The target is UPF0147 protein ENF51_00280.

Target sequence: MRKVVEKVVKLLEEVINDRTVPRNIREAVRRAKECLMEEGKDLAVRADEAIQILEEVSSDLNLPIYTRTQIWNAISMLEEAQNI

Starting antibody Fv, numbered sequentially along each chain: VH: EVQLQESGPSLVKPSQTLSLTCSVTGDSVTSQVRSWIRKFPGNKLEYMGYINYRGTTSYHPSLKSRISITRDTSKNQHYLQLSSVTTEDTATYYCANNLGDYWGEGTLVTVSA VL: DIVLTQSPATLSVTPGDSVSLSCRASQSVGRYLHWYQQKSHESPRLLIKYASTRESGIPSRFSGSGSGTDFTLSINSVETEDFGMYFCQQLNSLPLTFGGGTKLEIK

Predicted starting complex, target first:
């Protein structure tokens, strides 16, 4: 779980720092990252909260396709870690 | 370490269906978007399509009527099917992570009578 | 479809030379352009993503620049292992497209 969270956080940081991504999307991805890093909750709960935010982000038609695939990959890694 | 390996026939007759397998090791097949890309004689590359973590696909418009990308999570594989092939489908076929971050070894498929 | 035009088609150099390879897009792709190297009998290898971010393990002599429609891959002091094909790919919009490639060969 924690190694998966580290990979996902690094991937989300790439999106947050990409100024060609619309500001509202970067802010939403930042919120998902913050959920993953909140130490006061169980890691599986943090992952679930982040997944909900990221699924909404991934449906935005204004995303460049590469950014959308980064979000999809983040969701998938978190979901698989929860189901093991 | 993630590895990708294409497999399937090297010779297919016109009008048949080309079927290729990409075997993924070191990673779950659903953890990344999985792509198929082909390289024609003369170094022309064509992005064929992808399958995402939910199984949703996107295909190149010129292939949309003939292409299918699927997966089997229990075997950790994804597949390319291309129907009604012609000699113009002769190419080296690659599976790739994401949209091209890492490519398999590739497999040459020749379409010939 | 977004057309990527790579120039020159062939670039003949002596090891130690510094070179620049061009990729031009028919419409803006922002920074969503990747560069690949393909040596003989090998699969393509990602060199540069987001126009300018070097992939892990890629030597520092490779660098990328540009945004929008005009992109450059630079190789400072070409080494013998650098000869081969170089492709650009746009990842902004579907269908994803590649350039026609530049062959880097020994003079």

All structures and outcomes here are computed predictions, with no experiments behind them.

## Variant 1: heavy-chain 53

Heavy-chain Tyr53→Lys makes predicted binding much weaker. The CDR-H2 tyrosine lies against Trp72, Ile75 and Ser76 on a target helix, and with lysine the complex cannot be modelled reliably. A flexible, charged side chain probably replaces the ring poorly on this largely nonpolar patch.

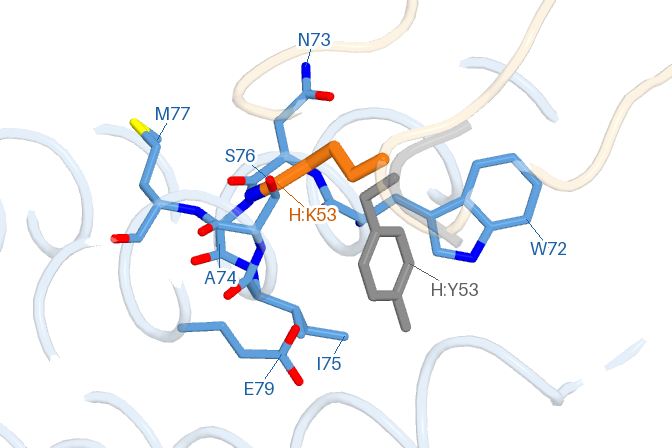
Heavy-chain Tyr53→Lys overlaid on the earlier pose near target Trp72, Ile75 and Ser76, with the old side chain gray, the new one orange and target residues blue. These views use one predicted model apiece and draw its polar contacts as dashes; the text follows the consensus of the predictions, so the two can differ.

## Variant 2: heavy-chain 50 and 99, light-chain 32

Heavy-chain Tyr50→Met/Leu99→Trp with light-chain Tyr32→Phe ranks far lower, and no dependable pose emerges. Heavy-chain Tyr50 contacts target Ile65 and Trp72, while Leu99 fits against Ile65, Tyr66 and Thr69, where tryptophan may be too bulky. Phenylalanine also lacks the hydroxyl of light-chain Tyr32, a residue that hydrogen-bonds to target Asp18, Thr20 and Thr67. Any of these substitutions could be responsible.

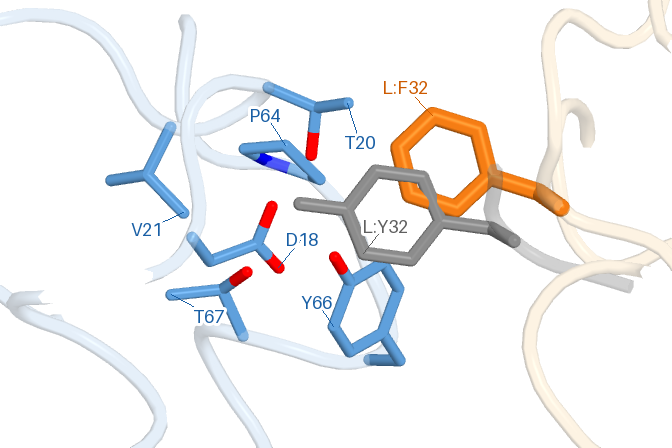
Light-chain Tyr32→Phe beside target Asp18, Thr20, Pro64, Tyr66 and Thr67.

## Variant 3: heavy-chain 28

Heavy-chain Ser28→Tyr is predicted to be beneficial and becomes the best design so far. This CDR-H1 position trades a hydrogen bond to target Glu80 for packing against it. Heavy-chain Ser31 gains a backbone hydrogen bond to Glu80, while heavy-chain Asp101 and light-chain Lys49 pick up contacts with target Tyr66. Covering the glutamate may be worth more than a small polar contact, though the distant changes could contribute.

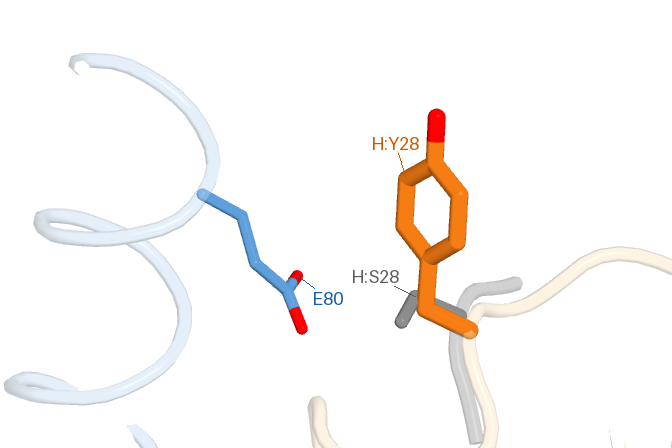
Heavy-chain Ser28→Tyr beside target Glu80.

## Variant 4: heavy-chain 52, light-chain 91 and 96

Heavy-chain Asn52→Leu with light-chain Leu91→Val/Leu96→Pro is expected to hurt badly. Heavy-chain Leu52 keeps target Trp72 and reaches Glu55. In CDR-L3, however, Val91 contacts target Ile65 in place of Tyr66, losing a backbone-to-backbone hydrogen bond, and Pro96 gives up a faint contact with Ile65. Branched valine and rigid proline may distort this loop.

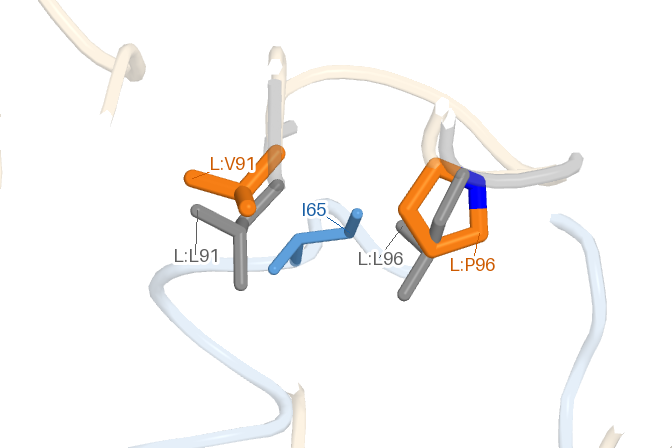
Light-chain Leu91→Val/Leu96→Pro near target Ile65, with the old binder overlaid on the new pose.

## Variant 5: heavy-chain 54, light-chain 91 and 93

With heavy-chain Arg54→Leu and light-chain Leu91→Ala/Ser93→Gly, predicted binding is far weaker. The binder's placement becomes uncertain. Leucine cannot make the salt bridges from Arg54 to target Glu55 and Glu79, and alanine offers Tyr66 much less surface than Leu91. Ser93 only grazes target Ile65, so it seems the least likely cause.

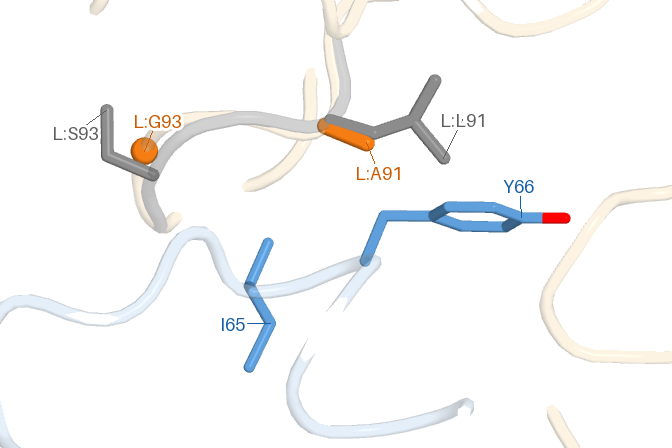
Light-chain Leu91→Ala/Ser93→Gly overlaid on the earlier pose near target Ile65 and Tyr66.

## Variant 6: heavy-chain 54, light-chain 49 and 50

Heavy-chain Arg54→Thr with light-chain Lys49→Pro/Tyr50→Phe is predicted to be strongly deleterious, again without a reliable pose. Besides removing the arginine's charge, it removes the groups that let light-chain Lys49 hydrogen-bond to target Tyr66 and light-chain Tyr50 to Glu14. Proline may also strain the framework at 49.

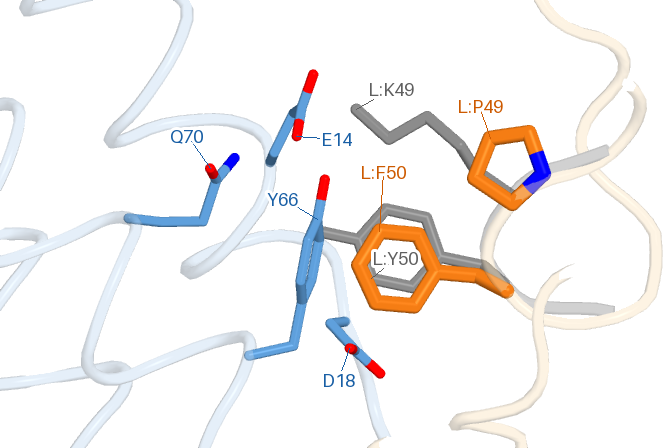
Light-chain Lys49→Pro/Tyr50→Phe overlaid on the earlier pose near target Glu14, Asp18, Tyr66 and Gln70.

## Variant 7: heavy-chain 98, light-chain 50 and 96

Heavy-chain Asn98→Ser with light-chain Tyr50→Lys/Leu96→Ile ranks higher, and all three substitutions carry forward. In CDR-L2, Lys50 replaces the hydrogen bond to target Glu14 with a salt bridge to Asp18 and still lies against Tyr66. Ile96 sits more closely against target Ile65. These gains plausibly outweigh losing the Asn98 hydrogen bond to target Asn73 and the CDR-H3 contacts with Tyr66, but no substitution can take sole credit.

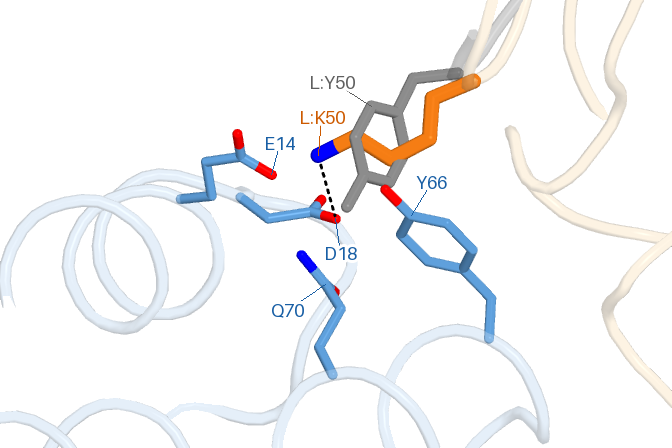
Light-chain Tyr50→Lys among target Glu14, Asp18, Tyr66 and Gln70.

## Variant 8: heavy-chain 28 and 53, light-chain 32

Predicted binding is weaker for heavy-chain Tyr28→His/Tyr53→Phe with light-chain Tyr32→His. Heavy-chain His28 and Phe53 preserve their predecessors' packing. Light-chain His32 keeps hydrogen bonds to target Asp18 and Thr20 but loses the one to Thr67, along with packing against Thr20. The smaller ring may fill this site less well.

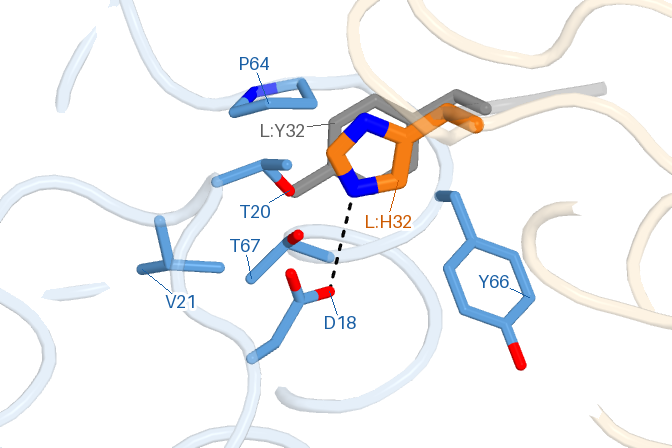
Light-chain Tyr32→His beside target Asp18, Thr20, Pro64, Tyr66 and Thr67.

## Variant 9: heavy-chain 28 and 58, light-chain 93

Heavy-chain Tyr28→Met/Ser58→Gly with light-chain Ser93→Phe is expected to help, making this the best design so far. Met28 still covers target Glu80, position 58 makes no lasting contact, and Phe93 merely brushes Ile65. Light-chain Asn92 gains contact with target Pro64, while heavy-chain Ser31 loses its bond to Glu80 and Gln32 its contact with Asn73. The contacts do not clearly explain the gain.

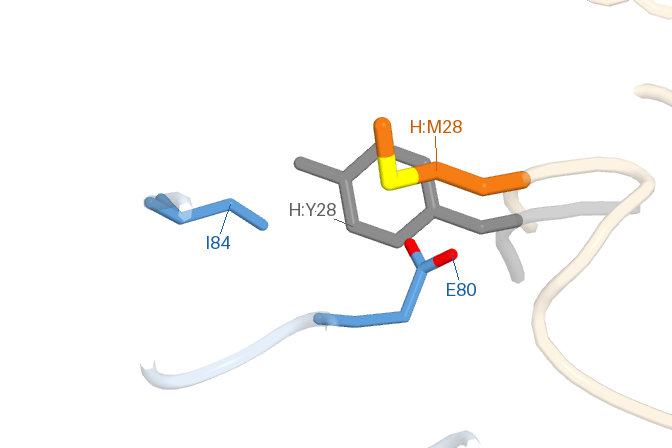
Heavy-chain Tyr28→Met near target Glu80 and Ile84.

## Variant 10: light-chain 96

Light-chain Ile96→Ala is predicted to be neutral and is not kept. Contact with target Ile65 disappears, as does the light-chain Tyr32 bond to Thr67, while heavy-chain Ser31 and Ser98 gain hydrogen bonds to Glu80 and Asn73. Packing from position 96 therefore looks dispensable, or easily compensated.

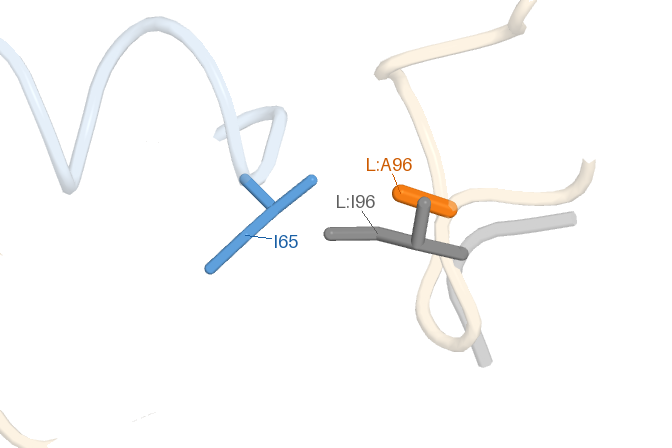
Light-chain Ile96→Ala beside target Ile65.

## Variant 11: heavy-chain 30, light-chain 91 and 94

Heavy-chain Thr30→Asn with light-chain Leu91→Phe/Leu94→Gln ranks much lower, with no trustworthy model of the complex. Thr30 makes a backbone hydrogen bond to target Ser76, which asparagine could in principle keep. More likely, phenylalanine crowds target Tyr66, or polar glutamine suits Ile65 less well than leucine does.

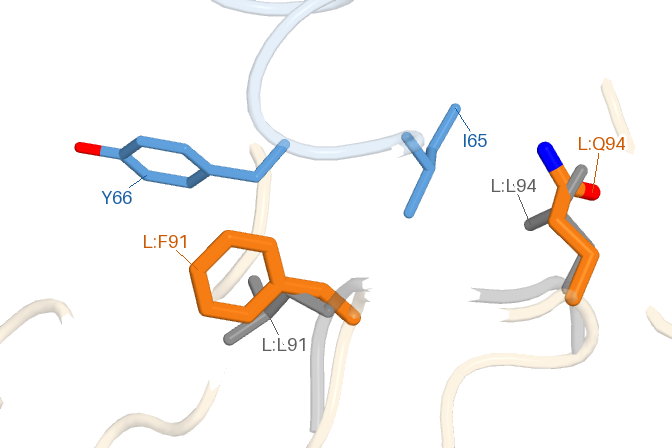
Light-chain Leu91→Phe/Leu94→Gln overlaid on the earlier pose near target Ile65 and Tyr66.

## Variant 12: heavy-chain 54

On its own, heavy-chain Arg54→Leu leaves predicted binding far weaker. The salt bridges to target Glu55 and Glu79 vanish and the binder adopts another pose, with leucine just skimming Pro22. The arginine appears to anchor the orientation, and its loss could be enough to explain variants 5 and 6.

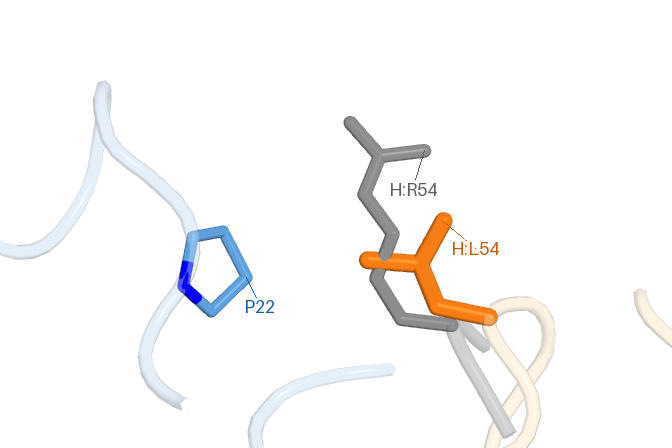
Heavy-chain Arg54→Leu near target Pro22, with the old binder overlaid on the new pose.

## Variant 13: heavy-chain 98, light-chain 32 and 96

Heavy-chain Ser98→Tyr with light-chain Tyr32→Arg/Ile96→Met is expected to hurt greatly. Tyr98 reaches target Ile65 and Thr69, but heavy-chain Leu99 and light-chain Met96 lose contact with Ile65. Arg32 keeps the hydrogen bond to target Thr20 but not those to Asp18 and Thr67, and light-chain Leu91 loses its backbone bond to Tyr66. The new bulk may displace well-placed neighbours.

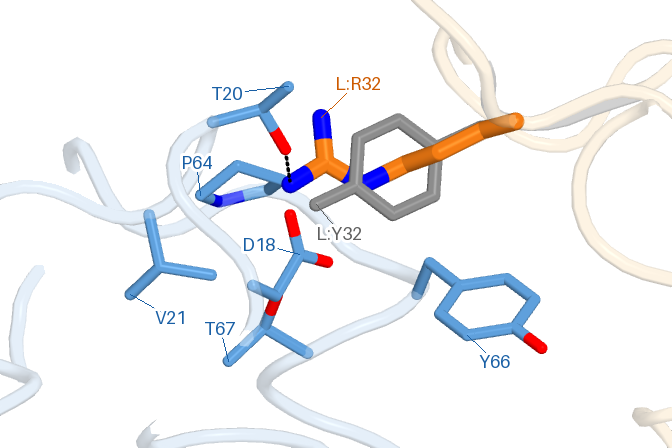
Light-chain Tyr32→Arg beside target Asp18, Thr20, Pro64, Tyr66 and Thr67.

## Variant 14: heavy-chain 28 and 52, light-chain 50

Heavy-chain Met28→Ser/Asn52→His with light-chain Lys50→Tyr is predicted to be deleterious. Ser28 returns to hydrogen bonding with target Glu80, and His52 keeps the Trp72 contact. Light-chain Tyr50 hydrogen-bonds to and rests against target Asp18, giving up the salt bridge and the Tyr66 contact. The result fits the earlier gains at both reverted positions, though His52 may contribute.

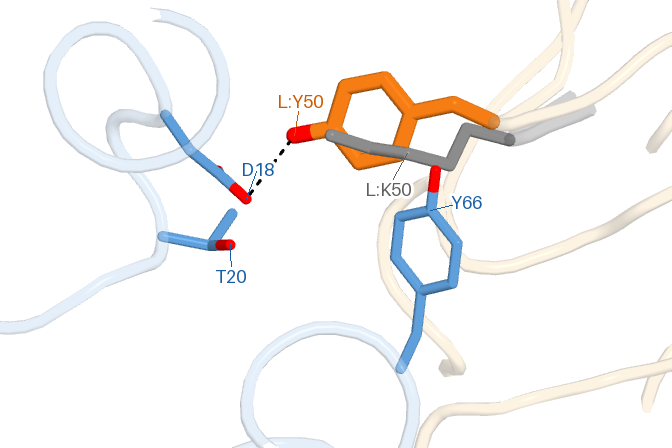
Light-chain Lys50→Tyr near target Asp18, Thr20 and Tyr66.

## Variant 15: light-chain 92

Light-chain Asn92→His leaves predicted binding essentially unchanged and is not adopted. Both residues contact target Pro64 and hydrogen-bond to Ile65 backbone to backbone. That bond needs no particular side chain, which probably explains the tolerance.

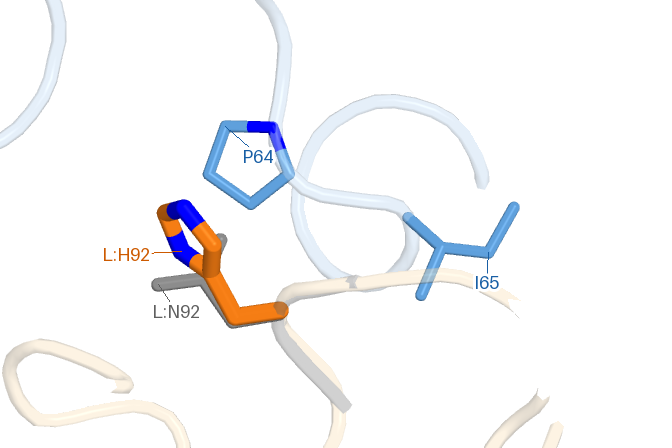
Light-chain Asn92→His beside target Pro64 and Ile65.

## Variant 16: heavy-chain 50, 53 and 98

Heavy-chain Tyr50→Leu/Tyr53→Phe/Ser98→Thr ranks about level, so the best design so far stands. Leu50 contacts target Ile65 in place of Trp72, and Thr98 settles against Thr69. Phe53 keeps Trp72, Ile75 and Ser76 but loses the Glu79 contact and the hydrogen bond that Tyr53 now makes to Glu55. The ring seems to matter more than its hydroxyl, although new CDR-H1 hydrogen bonds to target Asn73 and Glu80 may mask a cost.

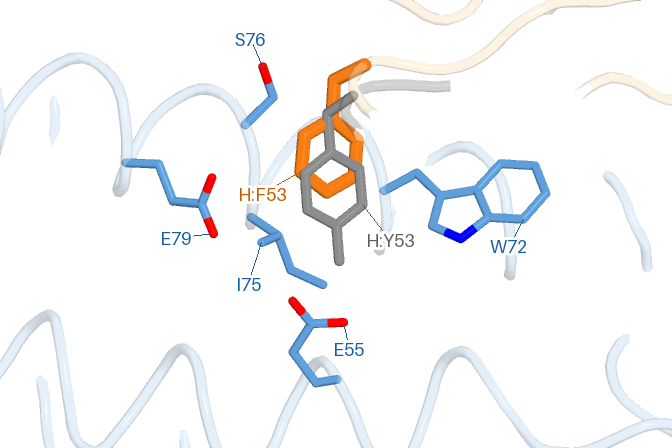
Heavy-chain Tyr53→Phe among target Glu55, Trp72, Ile75, Ser76 and Glu79.

## Variant 17: heavy-chain 30, 50 and 53

For heavy-chain Thr30→Asp/Tyr50→Arg/Tyr53→Val, predicted binding is much weaker and the pose is unresolved. Valine is probably too short to span the target's Trp72, Ile75 and Ser76 patch. Arg50 also puts a charge where tyrosine meets Trp72, and Asp30 may be repelled by target Glu80.

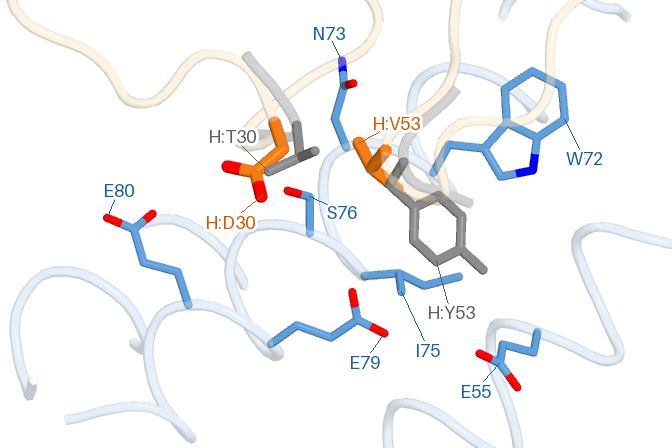
Heavy-chain Thr30→Asp/Tyr53→Val near target Trp72, Ile75, Ser76 and Glu80.

## Variant 18: heavy-chain 30, light-chain 32 and 96

Heavy-chain Thr30→Tyr with light-chain Tyr32→Ser/Ile96→Leu ranks lower. Tyr30 loses the backbone bond to target Ser76, while Leu96 maintains contact with Ile65. Ser32 holds none of the tyrosine's contacts, and light-chain Asn92 lets go of target Pro64 and Ile65. Serine is probably too small to bridge the target's Asp18 and Tyr66 regions.

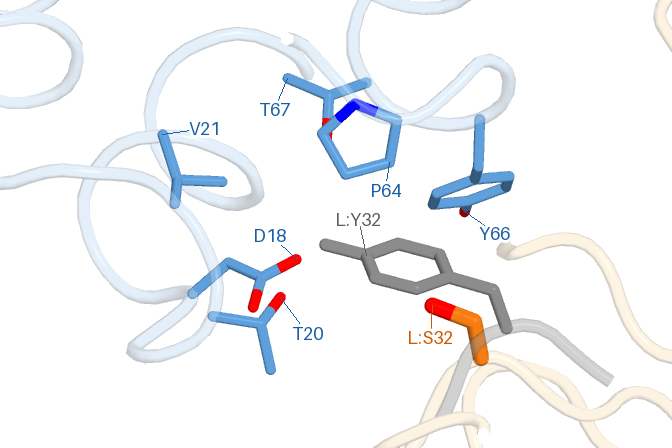
Light-chain Tyr32→Ser near target Asp18, Thr20, Pro64, Tyr66 and Thr67.

## What the predictions favor

The overall best is variant 9, which ranks far higher than the start and has a confidently predicted interface. It carries heavy-chain Ser28→Met/Ser58→Gly/Asn98→Ser and light-chain Tyr50→Lys/Ser93→Phe/Leu96→Ile.

Final sequence: VH: EVQLQESGPSLVKPSQTLSLTCSVTGDMVTSQVRSWIRKFPGNKLEYMGYINYRGTTGYHPSLKSRISITRDTSKNQHYLQLSSVTTEDTATYYCANSLGDYWGEGTLVTVSA VL: DIVLTQSPATLSVTPGDSVSLSCRASQSVGRYLHWYQQKSHESPRLLIKKASTRESGIPSRFSGSGSGTDFTLSINSVETEDFGMYFCQQLNFLPITFGGGTKLEIK

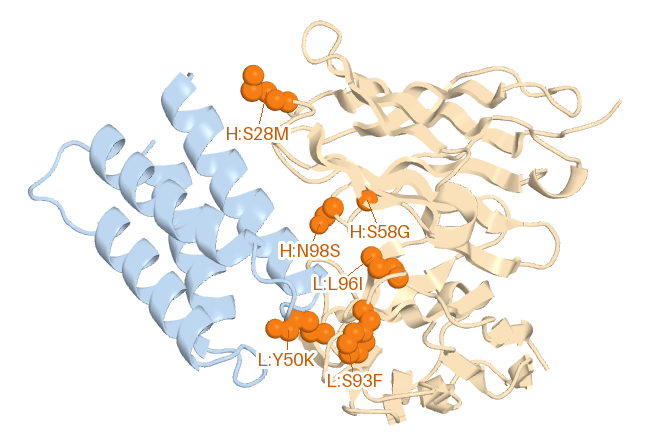
The final complex, with the target pale blue, the binder pale orange and side chains that differ from the start as orange spheres.

On the heavy chain, the predictions favor arginine at 54 to pair with target Glu55 and Glu79, and an aromatic ring at 53 over Trp72, Ile75 and Ser76. Single substitutions support both. At 28, methionine or tyrosine against target Glu80 is preferred to serine.

On the light chain, they favor tyrosine at 32 for combined hydrogen bonding and packing, and lysine at 50 for target Asp18. Light-chain Leu91 and Leu94, with heavy-chain Leu99, supply medium-sized nonpolar side chains around target Ile65 and Tyr66. These preferences come from combined substitutions and are less certain. Light-chain 92 tolerates histidine, and 96 tolerates alanine.

The predictions argue against removing the charge at heavy-chain 54 or the ring at 53. More tentatively, they discourage replacing light-chain Tyr32, crowding the target's Ile65 and Tyr66 with bulkier residues, or disturbing the CDR-L3 backbone hydrogen bonds to them.